Researcher: A phenylalanine sits in a loop of this CENP-V/GFA domain-containing protein, and the starting 65-residue minibinder gathers side chains from its first and third helices around that ring.

The target is: MWRAYPCCTAVLYGPMDSTVEPAPHLTGRCNCGAVQYEITAPLVSAGYCHCKRCQRRSGAGATANAVAQHGSVHILEGASALVAWDPGDGTFLKEFCGVCGSHLFARNPRDPFDRKVRLGPLDGDPGVRPARHSFAAYAPAWEPIAENGLPRFDERPPA

The binder starts as: GRLSQSERFEKMERLKIVARAEIRAGRMKGLKTREEKVAFLRAILAKYDLDPDDAALVIRALLNS

Predicted starting complex, target first:
Amino acid sequence: MWRAYPCCTAVLYGPMDSTVEPAPHLTGRCNCGAVQYEITAPLVSAGYCHCKRCQRRSGAGATANAVAQHGSVHILEGASALVAWDPGDGTFLKEFCGVCGSHLFARNPRDPFDRKVRLGPLDGDPGVRPARHSFAAYAPAWEPIAENGLPRFDERPPA
Amino acid sequence: GRLSQSERFEKMERLKIVARAEIRAGRMKGLKTREEKVAFLRAILAKYDLDPDDAALVIRALLNS
Repeated sequence: MWRAYPCCTAVLYGPMDSTVEPAPHLTGRCNCGAVQYEITAPLVSAGYCHCKRCQRRSGAGATANAVAQHGSVHILEGASALVAWDPGDGTFLKEFCGVCGSHLFARNPRDPFDRKVRLGPLDGDPGVRPARHSFAAYAPAWEPIAENGLPRFDERPPA
Repeated sequence: GRLSQSERFEKMERLKIVARAEIRAGRMKGLKTREEKVAFLRAILAKYDLDPDDAALVIRALLNS
């Protein structure tokens, strides 16, 4: 287990502490690498979604997603490989890689720069943790919701 | 012809990257107000015939990020 020495010399100025605050910089990609992106601002509000749509789209009992700050997701490669699935109910479009199927984003149908991002495709620690379980009433019997103290909402949580 | 919604959004994604590269090259150095920055970015995006409403979304994204 790694431990930093408490507040000693410049040797332990955090992992990369400088006089310039580092901009949050996350990278991510689909499994095949056709779609590559970066996120240049801190992610906001993350949560687990247990709805049946998320289960069917992922093949898992839940998905972990975060809201990205407006405009902070930059598609560096493979915008043409993204496929958007429209649920048809006015909610966000679901974006995935058309080559390998990796689900990456949910995107506002009126503004492509308003996105939620899947946490799993990120290359490192997203800097946020899921804070709630949404649509908990739909959690499958074969994967009970973890006993982790997070609030559970049977449907969409309050704004 | 007319672009589909997905073609519009792909164009917006690509042009955001183009305009971001101009910002990183220092082409907005010395611009002080939001209005000046918007005008500069509109001029860049106008070269590519981007719909003005789509350009507004791209510019908002660039200045917020």

Modeller: That ring is the target's F113. All the structures and binding changes here are computed, not measured. Each variant mutates the best binder so far, the incumbent, and is compared with it.

Researcher: Should I expect F9->S with R60->N to boost binding?

Modeller: No, expect a steep decline. F9, in helix 1, rests against the target's R107, P109 and P112, while R60, in helix 3, forms a salt bridge with its D111. The variant has no reliable pose, perhaps because it gives up both nonpolar surface and a charge pair.

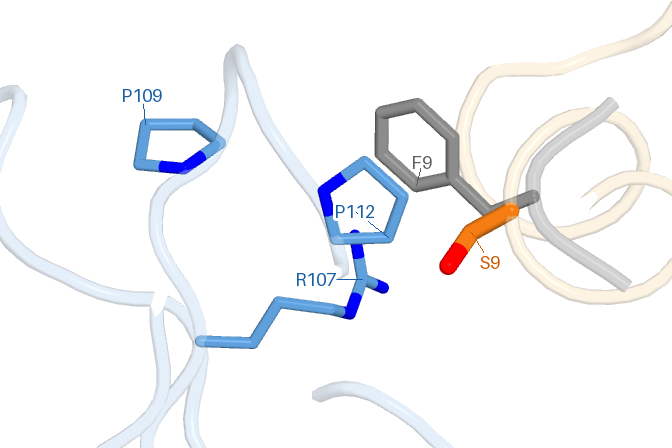
F9->S beside target R107, P109 and P112, with the old side chain gray, the new one orange and target residues blue. The close-ups each come from a single predicted structure, whose polar contacts are dashed; the text follows the consensus of the predictions, so the two can differ.

Researcher: Quick sanity check on L57->E with V58->I: gain, loss, or wash?

Modeller: A large predicted loss. Both original helix 3 residues touch the target's F113, and L57 also meets its D111. The new placement is uncertain, but glutamate plausibly suits neither an aromatic ring nor another acid.

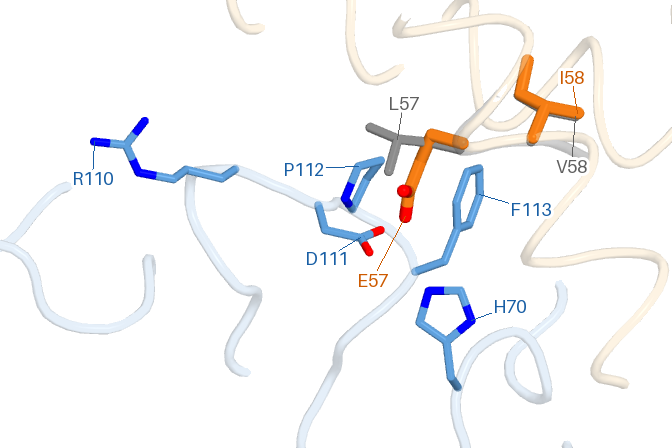
L57->E and V58->I near target H70, D111 and F113.

Researcher: Would you expect K16->N with N64->Q to destabilise the complex?

Modeller: Yes, it is likely much destabilised, with no dependable pose. K16 lies along the target's F113 and hydrogen-bonds to its H74 and the backbone of G71 and V73. Asparagine may be too short for that. N64 only grazes target H70, though its mutation could also contribute.

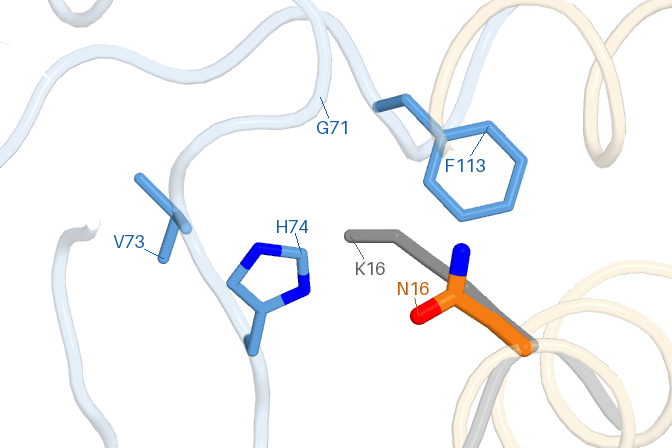
K16->N with target G71, V73, H74 and F113.

Researcher: Would R20->P with R60->H leave the binder binding any differently?

Modeller: Yes, far more weakly, by prediction. The arginines form salt bridges with the target's E38 and D111, respectively, and the model cannot place the variant with confidence. Proline also lacks the backbone NH a helix needs, so helix 1 may suffer.

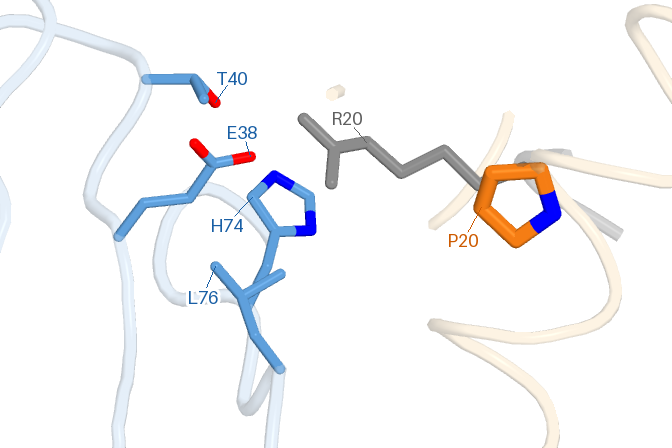
R20->P near target E38, T40, H74 and L76.

Researcher: Would K16->R with V58->Y help or hurt the interaction?

Modeller: It is predicted to hurt badly, leaving no trustworthy pose. Both original residues border the target's F113. Arginine keeps the charge, but its broad tip may not fit lysine's backbone hydrogen bonds, and tyrosine may crowd the ring. Either could be responsible.

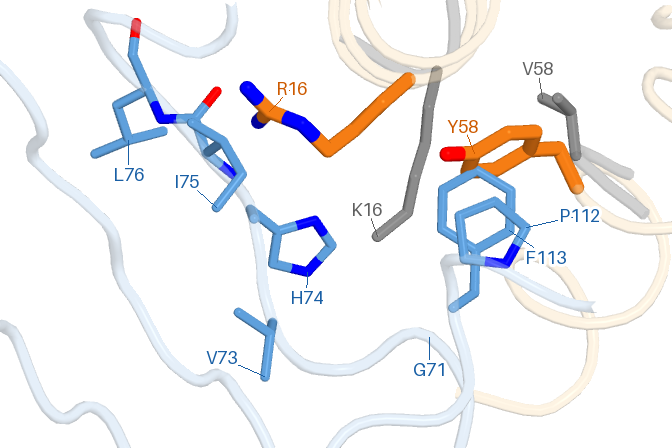
K16->R and V58->Y around target G71, V73, H74 and F113.

Researcher: Does the F9->M variant lose or gain affinity relative to the incumbent?

Modeller: It loses a great deal of predicted affinity, and its pose is unresolved. Methionine is still hydrophobic, so greasiness alone seems insufficient here. A flexible chain may sit less well than the ring against the target's P109 and P112.

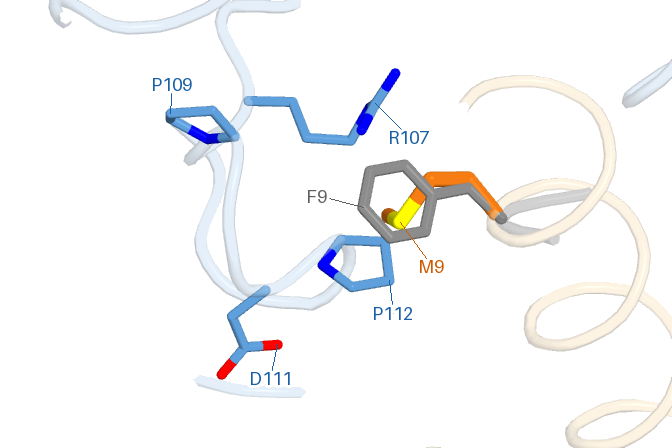
F9->M beside target R107, P109 and P112.

Researcher: Should I expect Q5->F with L57->I to strengthen binding?

Modeller: No, expect a sharp drop. Phenylalanine's side chain cannot make Q5's hydrogen bond to the backbone of target P109, and isoleucine branches earlier than leucine, which may alter the fit against target F113. Without a credible pose, the cause stays open.

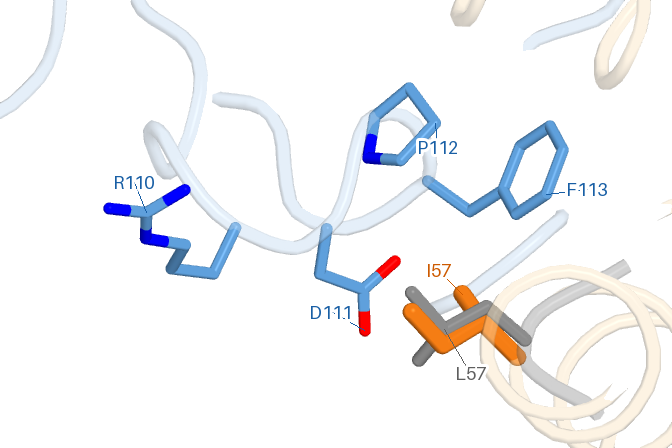
L57->I near target D111, P112 and F113.

Researcher: And E10->T with A61->L: gain, loss, or wash?

Modeller: A heavy loss in the prediction, with no settled placement. E10 leans on the target's helical A79 and S80, and A61 sits against its F113. Leucine may overfill alanine's space, while threonine is shorter than glutamate and less comfortable in a helix.

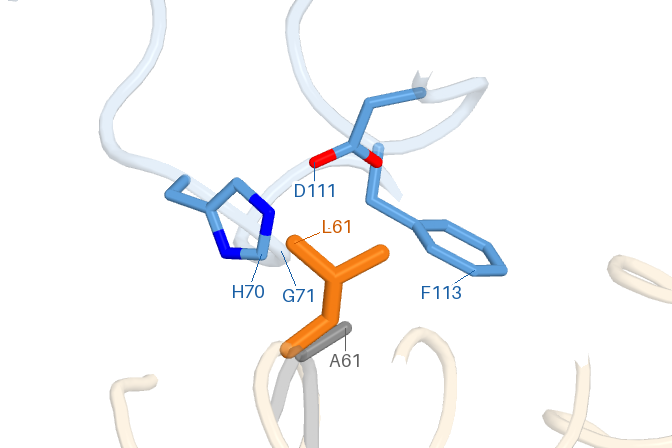
A61->L near target H70, G71 and F113.

Researcher: Would you expect E13->L with R20->L to destabilise the complex?

Modeller: Yes, probably severely. E13 pairs with the target's R115, and R20 with its E38. No convincing pose emerges, perhaps because leucine offers those charged partners no polar group in exchange.

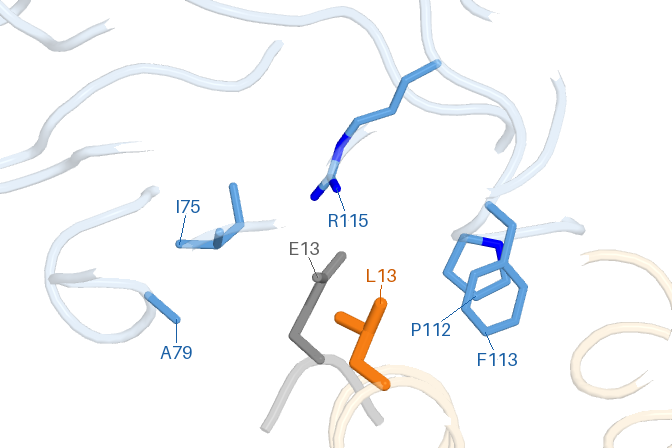
E13->L among target I75, A79, F113 and R115.

Researcher: Would L57->N alone make any difference to binding?

Modeller: Yes, it should be far weaker, and the binder's position becomes uncertain. Asparagine is close to leucine in size but polar, which suggests that the contact with target F113 needs a nonpolar side chain here.

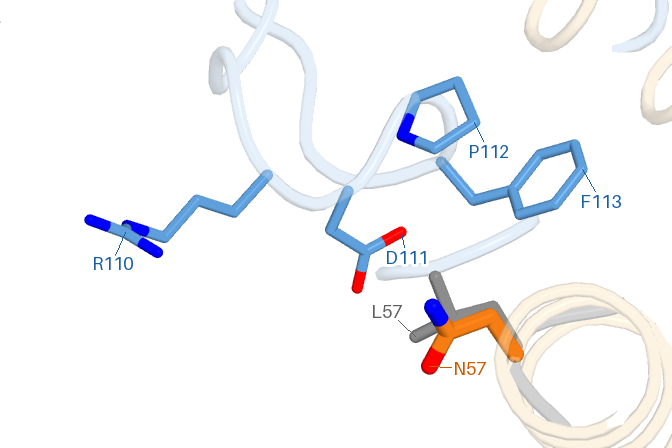
L57->N beside target D111, P112 and F113.

Researcher: Would M12->G with R24->Q help or hurt?

Modeller: Hurt, and greatly, according to the model, which finds no firm pose. M12 covers the target's P112 and F113, whereas R24 just brushes its E38. Glycine removes that cover and loosens helices, making it the likelier, though unproven, cause.

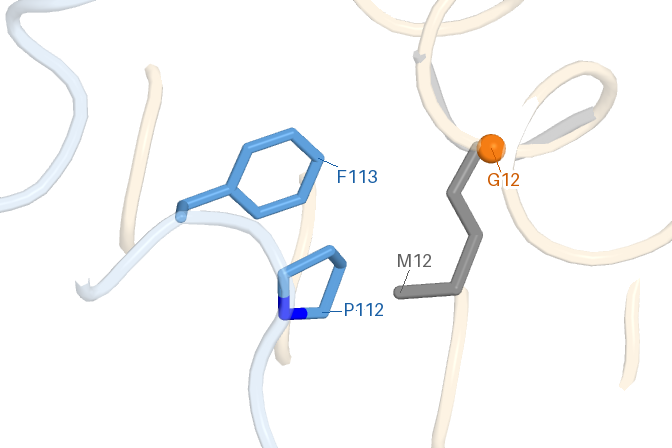
M12->G next to target P112 and F113.

Researcher: Does S6->Q with A21->K lose or gain affinity?

Modeller: It gains predicted affinity and becomes the incumbent. Neither original helix 1 residue has a lasting target contact. Q6 only skims the target's L82 and R107, K21 makes no stable contact, and binder Q5 loses its hydrogen bond to target P109. These contacts don't explain the gain.

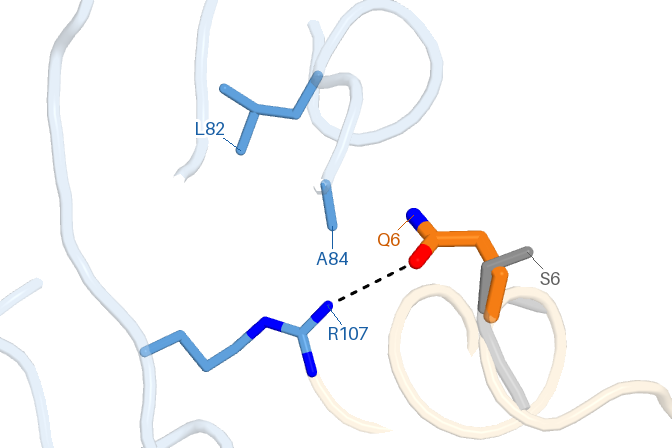
S6->Q near target L82, A84 and R107.

Researcher: Should I expect R20->Y to boost binding?

Modeller: Yes, a boost is likely, and it is carried forward. Arginine's salt bridge to target E38 becomes a hydrogen bond, and the ring adds contact with the target's T40 and L76 while keeping H74. Tyrosine seems to suit these strands by combining a flat face with a polar tip, which proline and leucine lack. The pose also shifts, bringing binder I17 against target I75 and binder K21 to the backbone of target L76.

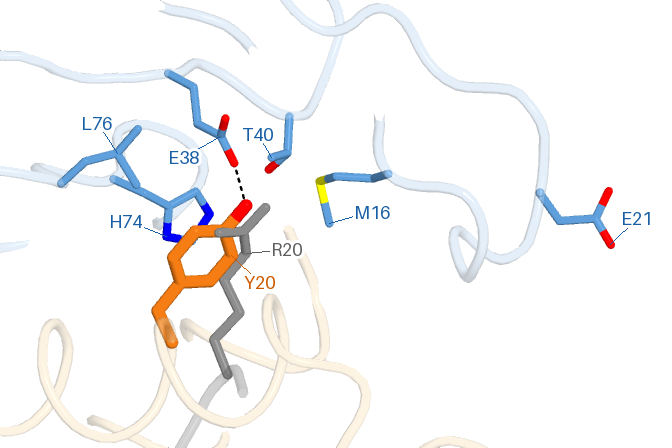
R20->Y with target E38, T40, H74 and L76.

Researcher: Quick check on F9->V with E13->Y: gain, loss, or wash?

Modeller: A predicted gain, giving a new incumbent. E13's salt bridge to target R115 gives way to tyrosine hydrogen bonds with both R115 and E95, and the ring nestles among the target's I75, A79, L82, P112 and F113. V9 keeps target P112 and trades R110 for R107, while binder Q6 now bonds to the backbone of target L82. The smaller valine may accommodate the new ring, but neither mutation is tested alone.

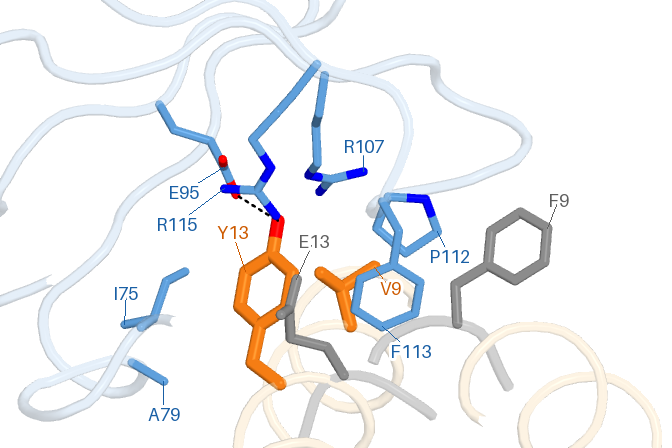
E13->Y and F9->V among target I75, E95, R107, P112, F113 and R115.

Researcher: Would you expect R24->K to destabilise the complex?

Modeller: No, stability likely stays about the same, so the incumbent keeps R24. By now that arginine forms a salt bridge with target E38, which lysine scarcely reaches. The bridge apparently adds little, perhaps because binder Y20 already engages E38.

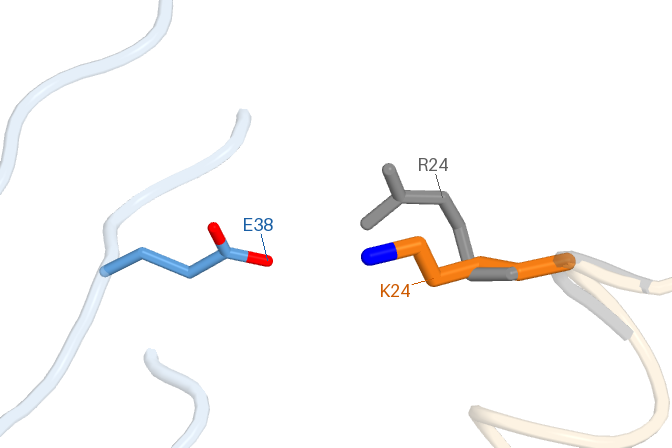
R24->K near target E38.

Researcher: Would L57->F with N64->Y bind any differently from the incumbent?

Modeller: Yes, more weakly in the prediction, so both are dropped. F57 keeps the target's D111 and F113 and adds H70, but Y64 loses asparagine's hydrogen bond to H70 and finds no lasting partner. Binder Q6 also loses its bond to target L82. Those losses may outweigh the additions, including a salt bridge from binder E10 to target R107.

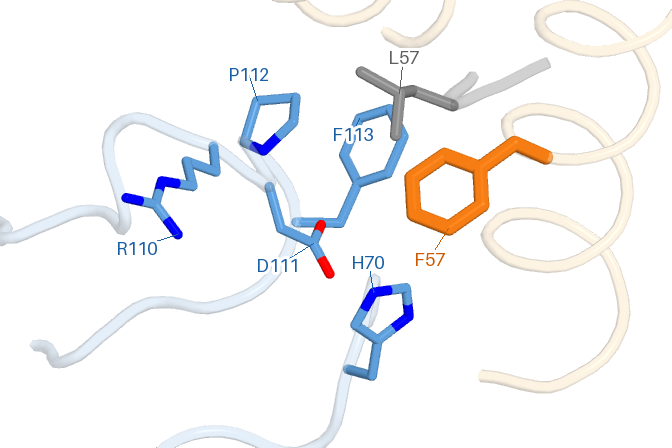
L57->F beside target H70, D111 and F113.

Researcher: Would Q6->N with I17->R help or hurt?

Modeller: It is expected to hurt considerably, and no reliable pose results. Asparagine may fall short of Q6's bond to the backbone of target L82. Arginine puts a long, charged chain where I17 meets the target's H74 and I75, possibly crowding them.

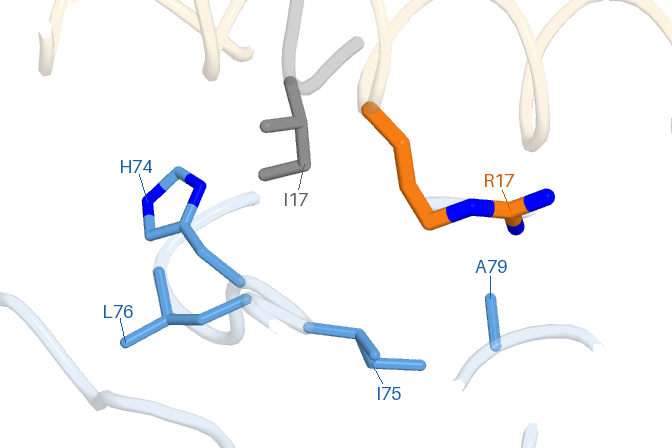
I17->R near target H74, I75, L76 and A79.

Researcher: Does I17->A with N64->D lose or gain affinity?

Modeller: It gains, by prediction, and both are kept. A17 only lightly touches the target's I75 and L76, so bulk seems unnecessary there. D64 preserves the hydrogen bond to target H70 and sits more snugly against it, while binder Y20 gains contact with target T40 and binder L57 leaves target D111. An acid may suit the histidine, and alanine favors helices, but their shares cannot be separated.

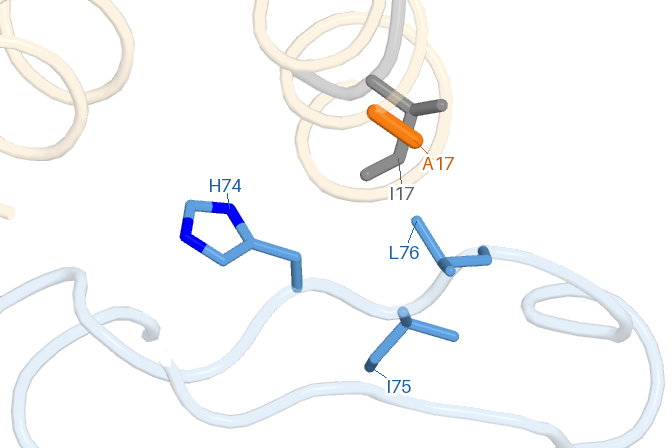
I17->A beside target H74, I75 and L76.

Researcher: Which design comes out best overall?

Modeller: That one, carrying S6->Q, F9->V, E13->Y, I17->A, R20->Y, A21->K and N64->D. It is predicted to bind far better than the start, with a confidently modelled interface.

Its sequence is: GRLSQQERVEKMYRLKAVAYKEIRAGRMKGLKTREEKVAFLRAILAKYDLDPDDAALVIRALLDS

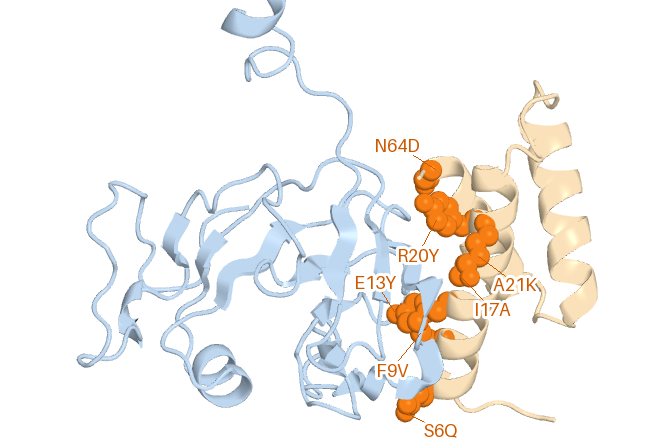
The final complex, with the target pale blue, the binder pale orange and side chains that differ from the start as orange spheres.

Researcher: So what does this target want from a binder?

Modeller: The predictions favor a nonpolar surround for the target's F113, supplied by binder M12, L57, V58 and A61, with K16 reaching the backbone of target G71 and V73. They favor tyrosines where nonpolar surface adjoins charged groups: at binder position 20, facing target E38, and at 13, facing target E95 and R115, in combination with valine at 9. Binder Q6 and D64 add hydrogen bonds at the edges, position 17 can be small, and 24 takes arginine or lysine.

They argue against a polar residue at binder position 57, and against methionine at 9 in the starting design. With less certainty, since these come in pairs, they also disfavor replacing K16 or R60, extra bulk at 58 or 61, arginine at 17, and glycine or proline within helix 1.